# Exploring a minibinder against a Bradyrhizobium RlpA-like protein

The target is the RlpA-like protein double-psi beta-barrel domain-containing protein from Bradyrhizobium.

Target sequence: MRAQTTLFFSMACFSFSAFSVAHAESGLASYYGYGKAGKGELTCAHRTRPFGSVLKVSYSGRTIQCRVNDRGPFIRGRIVDLSVPAARALGMMSAGVVRVSVE

Starting binder: DLEELFLEIVKELLKTAKSIKIYNEKGELVFEATDITDGEVSVDTKKFKSGIYKMLFYDENGKKIPNVLKFEVVNQ

In silico complex, binder last:
Amino acid sequence: MRAQTTLFFSMACFSFSAFSVAHAESGLASYYGYGKAGKGELTCAHRTRPFGSVLKVSYSGRTIQCRVNDRGPFIRGRIVDLSVPAARALGMMSAGVVRVSVE
Amino acid sequence: DLEELFLEIVKELLKTAKSIKIYNEKGELVFEATDITDGEVSVDTKKFKSGIYKMLFYDENGKKIPNVLKFEVVNQ
């Protein structure tokens, strides 16, 4: 019995599906202002999640959802940038940079 | 790797972008390239101060492409 045989059973491929749904990542969030563009809409930048994906972002007992429309931030320790409306809804504006959970 | 991922995404955006601008955290322009034709640009960040920067992209009509990439430069 080889490990390749185990991976060959397509069932290992479904593990990747569970990985993408069940796992939250933790790291720093900041926010960005797009002036008039995207006003009111909860959007975010993420390094790898597909455009159009909806992320659940949690901070200090609050959770918001934002639609991924950009890439980044490419700053060590930061995992998401929120639009101003998203950051306001999450209650993080005065803190500027906060630790969040993203799923 | 974070740098590799950043460069891969820049390369993809440069397929449609004709020019770029890079601003430092104070909002000062520190780099600009125009008339990008082969989807490649050379940026020497060794002279940038360590810090956070924004890269903005523009199409052939000078219209800003909505992407804004934040990145960090760490120099020794």

All structures and binding outcomes here are computed predictions, not measurements.

## Round 1: P66G

The binder's loop residue Pro66 grazes the target's Asp70. Would P66G be predicted to mature affinity?

No, predicted affinity erodes. Gly66 makes no lasting contact and the binder shifts, perhaps because glycine loosens the loop.

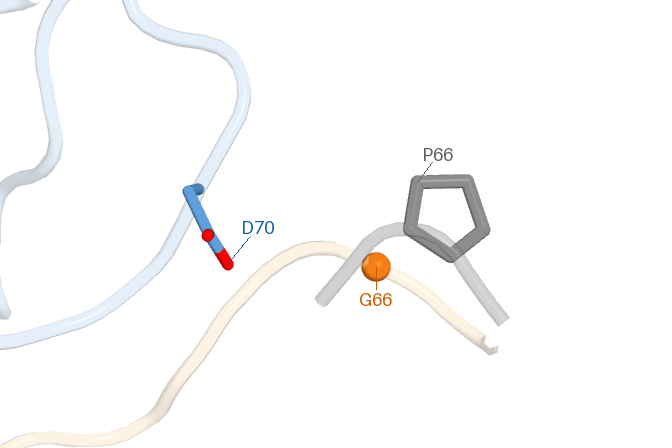
P66G near the target's Asp70, with the old side chain gray, the new one orange and target residues blue. These views use one predicted model apiece and draw its polar contacts as dashes; the text goes by what most predictions agree on, which may be fewer bonds.

## Round 2: P66F

If phenylalanine replaces that same proline, what would you anticipate?

Essentially no change in predicted binding. Phe66 rests against the target's Phe51 and Asp70, but the added contact brings no evident gain, so Pro66 stays.

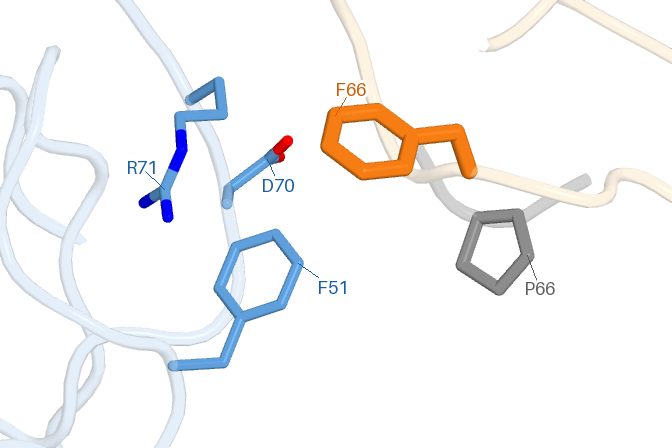
P66F with the target's Phe51, Asp70 and Arg71.

## Round 3: L2V+K70Y+F71Y

The binder's Leu2, in helix 1, lies against the target's Arg47, Phe74, Ile75 and Arg76. Its Lys70, in strand 4, hydrogen-bonds to the backbones of target Tyr31 and Phe74, touches Ile75 and forms a salt bridge with Asp81, close to the like-charged Arg78. Binder Phe71 brushes target Phe74 and Ile75. Should L2V+K70Y+F71Y bind worse than the parent sequence?

Yes, it is predicted to bind far worse. No reliable placement emerges, and no single change can be blamed.

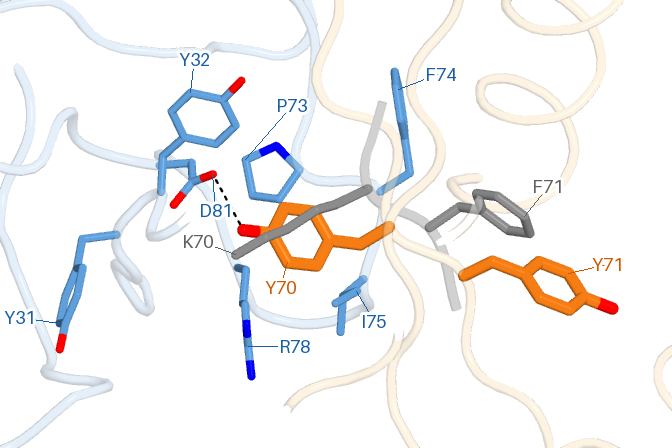
K70Y+F71Y with target residues including Tyr31, Phe74, Ile75 and Asp81.

## Round 4: E72I

The binder's Glu72, in strand 4, pairs its backbone with the target's Phe74 and leans on Ile75. Would E72I give a stronger or weaker binder?

Much weaker in the prediction, with the binding position uncertain. A branched, nonpolar side chain may fit poorly at this probably exposed strand edge.

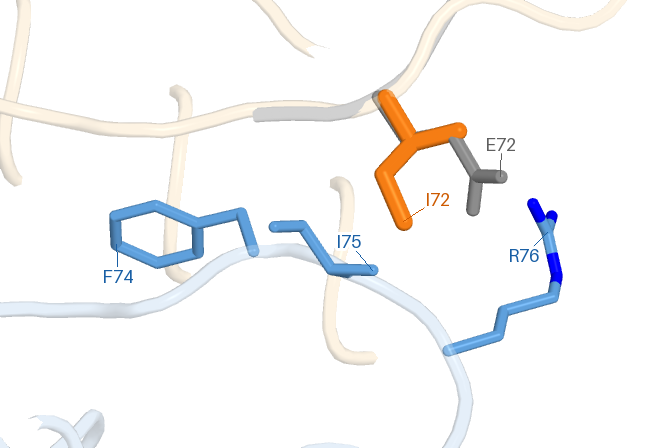
E72I laid onto the earlier pose, beside the target's Phe74, Ile75 and Arg76.

## Round 5: L2F+L5E+V68S

The binder's Leu2 and Leu5 both contact the target's Arg47 and Phe74, while its loop residue Val68 touches target Tyr34 and hydrogen-bonds through its backbone to Asp70. Is L2F+L5E+V68S expected to mature affinity?

No, predicted affinity falls. The modelled complex is too uncertain to show which change matters.

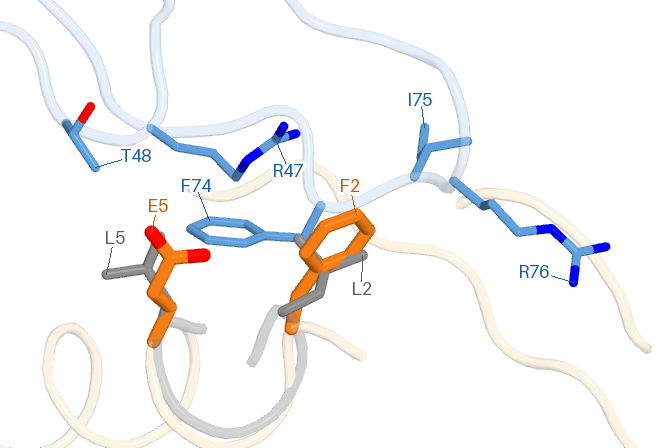
L2F+L5E near the target's Arg47, Phe74, Ile75 and Arg76.

## Round 6: N67R

The binder's loop residue Asn67 hydrogen-bonds to the target's Asp70. What would you anticipate from N67R?

A predicted improvement, making this the new parent sequence. Arg67 lies against the target's Phe51. Its length probably lets it reach the ring, and its positive charge may suit the nearby acid.

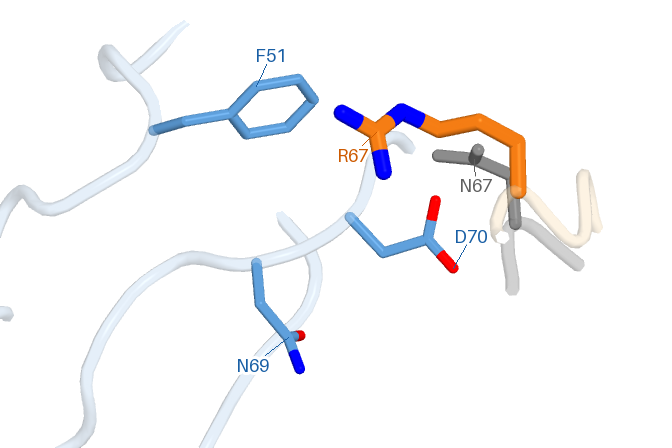
N67R with the target's Phe51, Asn69 and Asp70.

## Round 7: K70T

The binder's Lys70 still pairs with the target's Phe74 backbone, touches Ile75 and bridges to Asp81. Should K70T bind worse than the parent sequence?

Yes, far worse by prediction, with no dependable pose. Threonine cannot make the salt bridge, which may matter in this particular parent sequence.

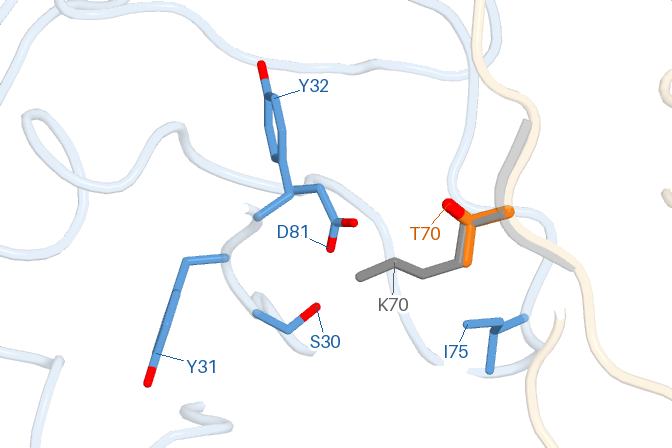
K70T laid onto the earlier pose, near the target's Tyr31, Ile75 and Asp81.

## Round 8: F71A

The binder's Phe71, in strand 4, only skims the target's Phe74 and Ile75. Is the F71A variant stronger or weaker?

Much weaker, the prediction says. Ala71 skims the same residues, so contacts do not explain the loss. The ring may support the binder's own fold.

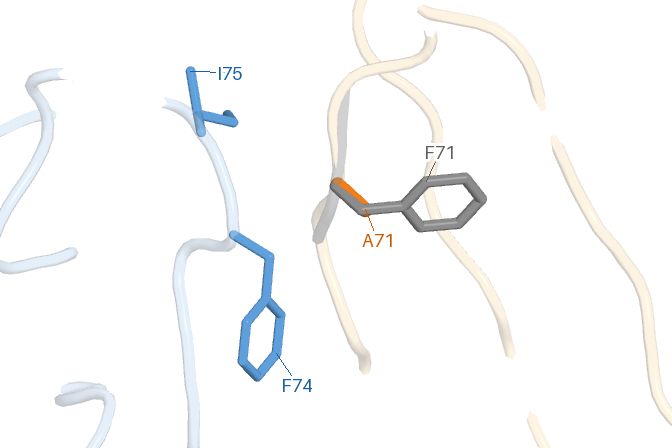
F71A beside the target's Phe74 and Ile75.

## Round 9: F6L

In helix 1, the binder's Phe6 sits against the target's Phe74. Would F6L count as affinity-maturing?

No, predicted affinity drops sharply and the binder has no convincing placement. Being hydrophobic is apparently not enough here, and the ring's shape may matter.

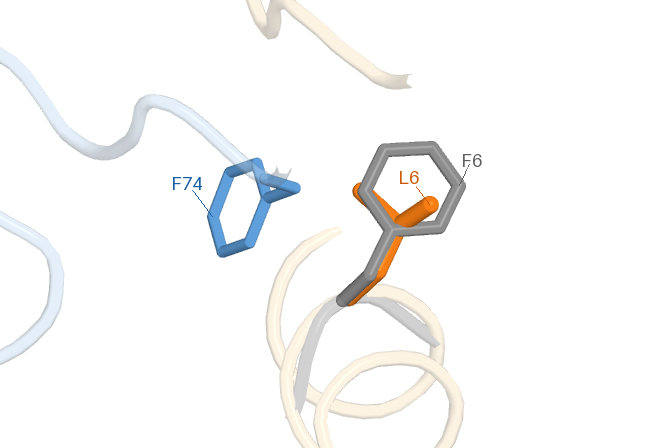
F6L laid onto the earlier pose, beside the target's Phe74.

## Round 10: L5A

The binder's Leu5 nestles against the target's Arg47 and Phe74. What would you expect from L5A?

A large predicted decline, leaving the pose in doubt. Alanine is probably too short to reach both residues.

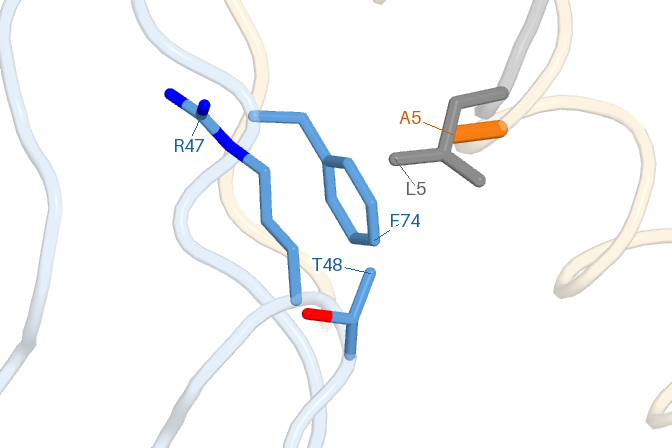
L5A with the target's Arg47, Thr48 and Phe74.

## Round 11: L5E+I9A+K70T

The binder's Leu5 contacts target Arg47 and Phe74, its helix neighbor Ile9 contacts target Arg71 and Phe74, and its Lys70 bridges to target Asp81. Should L5E+I9A+K70T bind worse than the parent sequence?

No, it is predicted to bind better, and it becomes the parent sequence. The binder shifts. Glu5 retains leucine's contacts and adds a salt bridge to the target's Arg47, Ala9 keeps isoleucine's partners, and Thr70 keeps only the backbone pairing.

K70T alone was strongly unfavorable, so its effect evidently depends on context. The new bridge and a smaller residue at 9 may allow a different fit, but neither is tested alone.

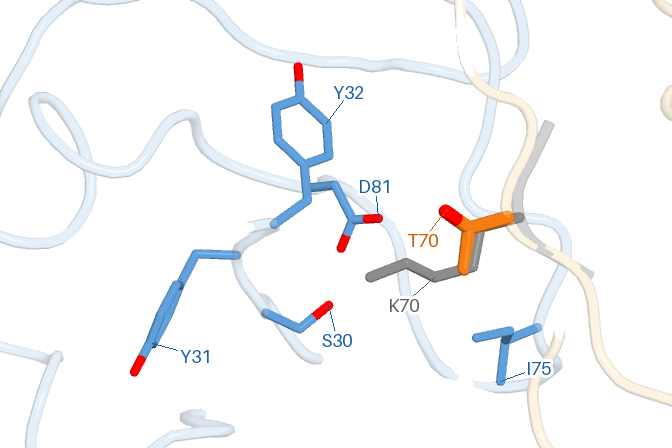
K70T with the target's Tyr31, Ile75 and Asp81.

## Round 12: T70M

The binder's Thr70 holds the target's Phe74 backbone to backbone. Does T70M make it stronger or weaker?

Neither, as predicted binding is comparable, and Thr70 stays. Met70 keeps that bond despite a shift in pose, suggesting that the side chain now matters little.

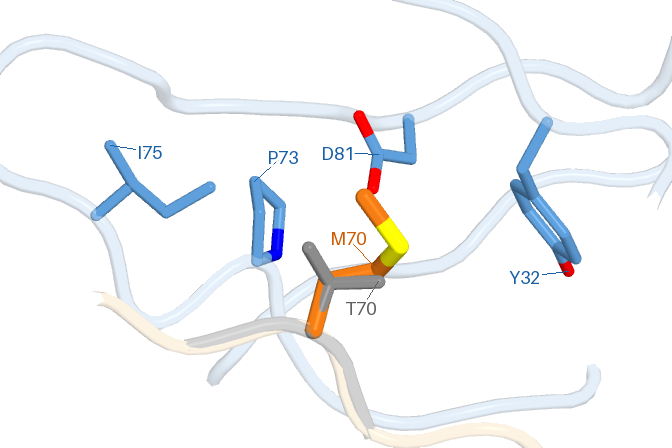
T70M with the old binder laid onto the new pose, near the target's Tyr32, Pro73, Ile75 and Asp81.

## Round 13: K49S+P66G+R67N

The binder's loop residues Lys49 and Pro66 have no persistent target contact, while its Arg67 touches target Phe51 and now forms a salt bridge with Asp70. Would K49S+P66G+R67N mature affinity?

No, predicted affinity erodes badly. Ser49 stays clear of the target, Gly66 grazes its Asp70, and Asn67 touches its Tyr32 and hydrogen-bonds to Asp70. The binder shifts, and its Glu5 loses target Phe74. The result agrees with rounds 1 and 6, though the blame cannot be divided.

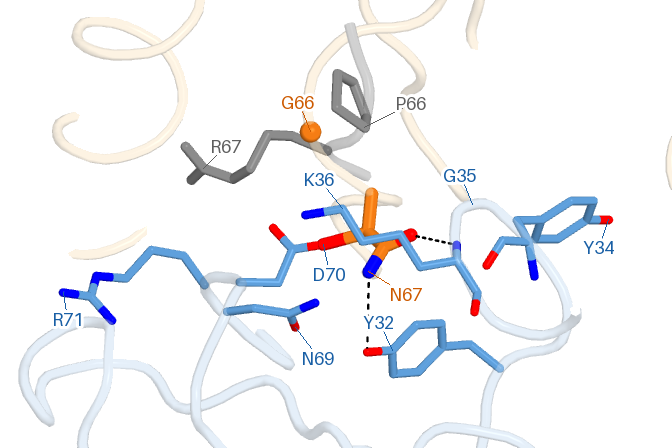
P66G+R67N with target residues including Tyr32, Tyr34 and Asp70.

## Round 14: F6E

The binder's Phe6 remains against the target's Phe74. What would you anticipate from F6E?

A decline in predicted binding. Glu6 still touches that ring, but the pose moves. As with leucine, losing the aromatic pairing is a plausible cause.

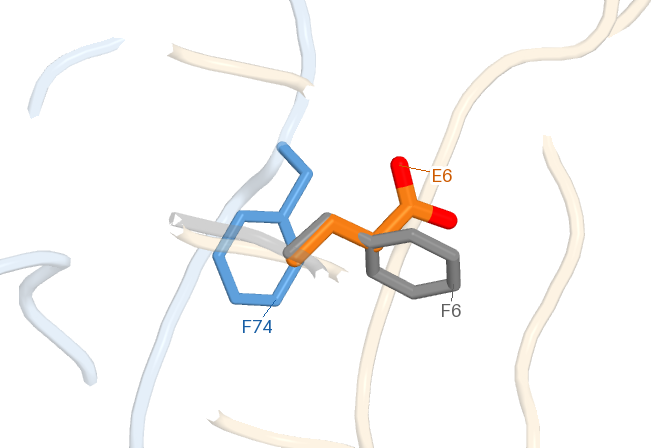
F6E beside the target's Phe74.

## Round 15: K54R

In strand 3, the binder's Lys54 rests on the target's Tyr34. Should K54R bind worse than the parent sequence?

No, it is predicted to bind better and is carried forward. Arg54 contacts the target's Tyr32 instead. The charge is unchanged, so arginine's flat tip may simply suit an aromatic surface better.

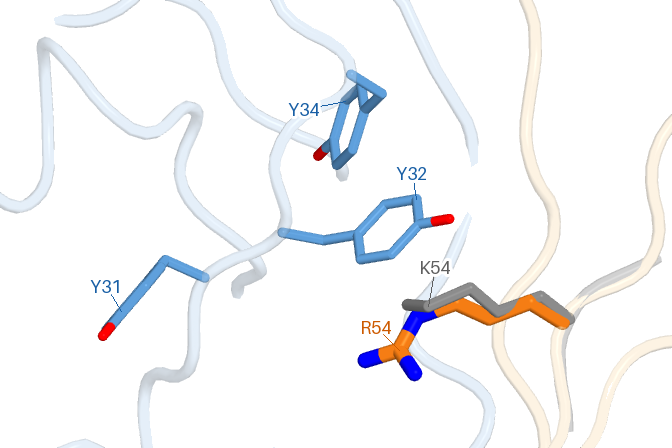
K54R with the target's Tyr31, Tyr32 and Tyr34.

## Round 16: E60K

The binder's Glu60 sits in a loop without stable target contact. Would E60K bind more strongly or more weakly?

Neither, in the prediction, so Glu60 stays. The pose shifts, but Lys60 also stays clear of the target, which probably makes the charge reversal unimportant.

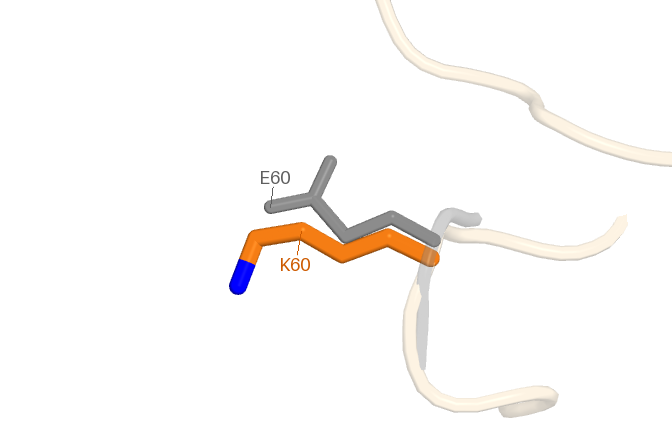
E60K, with no target residue close enough to draw.

## What does this target want from a binder?

The best design, from round 15, carries L5E+I9A+K54R+N67R+K70T. It is predicted to bind far better than the starting binder, with a confidently modelled interface.

Final binder: DLEEEFLEAVKELLKTAKSIKIYNEKGELVFEATDITDGEVSVDTKKFKSGIYRMLFYDENGKKIPRVLTFEVVNQ

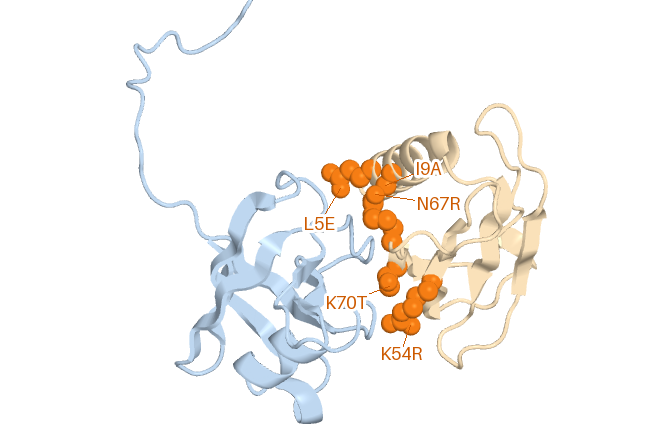
The final complex, with the target pale blue, the binder pale orange and side chains differing from the start as orange spheres.

The predictions favor surrounding the target's Phe74. Binder Leu2, Glu5, Phe6, Ala9 and Leu69 pack around it, while Thr70 and Glu72 pair with its backbone. Binder Leu2, Ile52 and Glu72 cover the neighboring target Ile75. Position 6 does best with phenylalanine, and position 5 appears to need reach, with glutamate also complementing target Arg47. In the final setting, a small residue suffices at 9, and position 70 accepts threonine or methionine.

Around this center, the predictions favor binder arginines against target rings: Arg54 on Tyr32, and Arg67 on Phe51 with a salt bridge to Asp70.

They disfavor alanine at binder positions 5 or 71, leucine or glutamate at 6, glycine at 66 and isoleucine at 72. Replacing the binder's Lys70 is favorable only alongside L5E+I9A, so a change that fares poorly alone can still belong in a better design.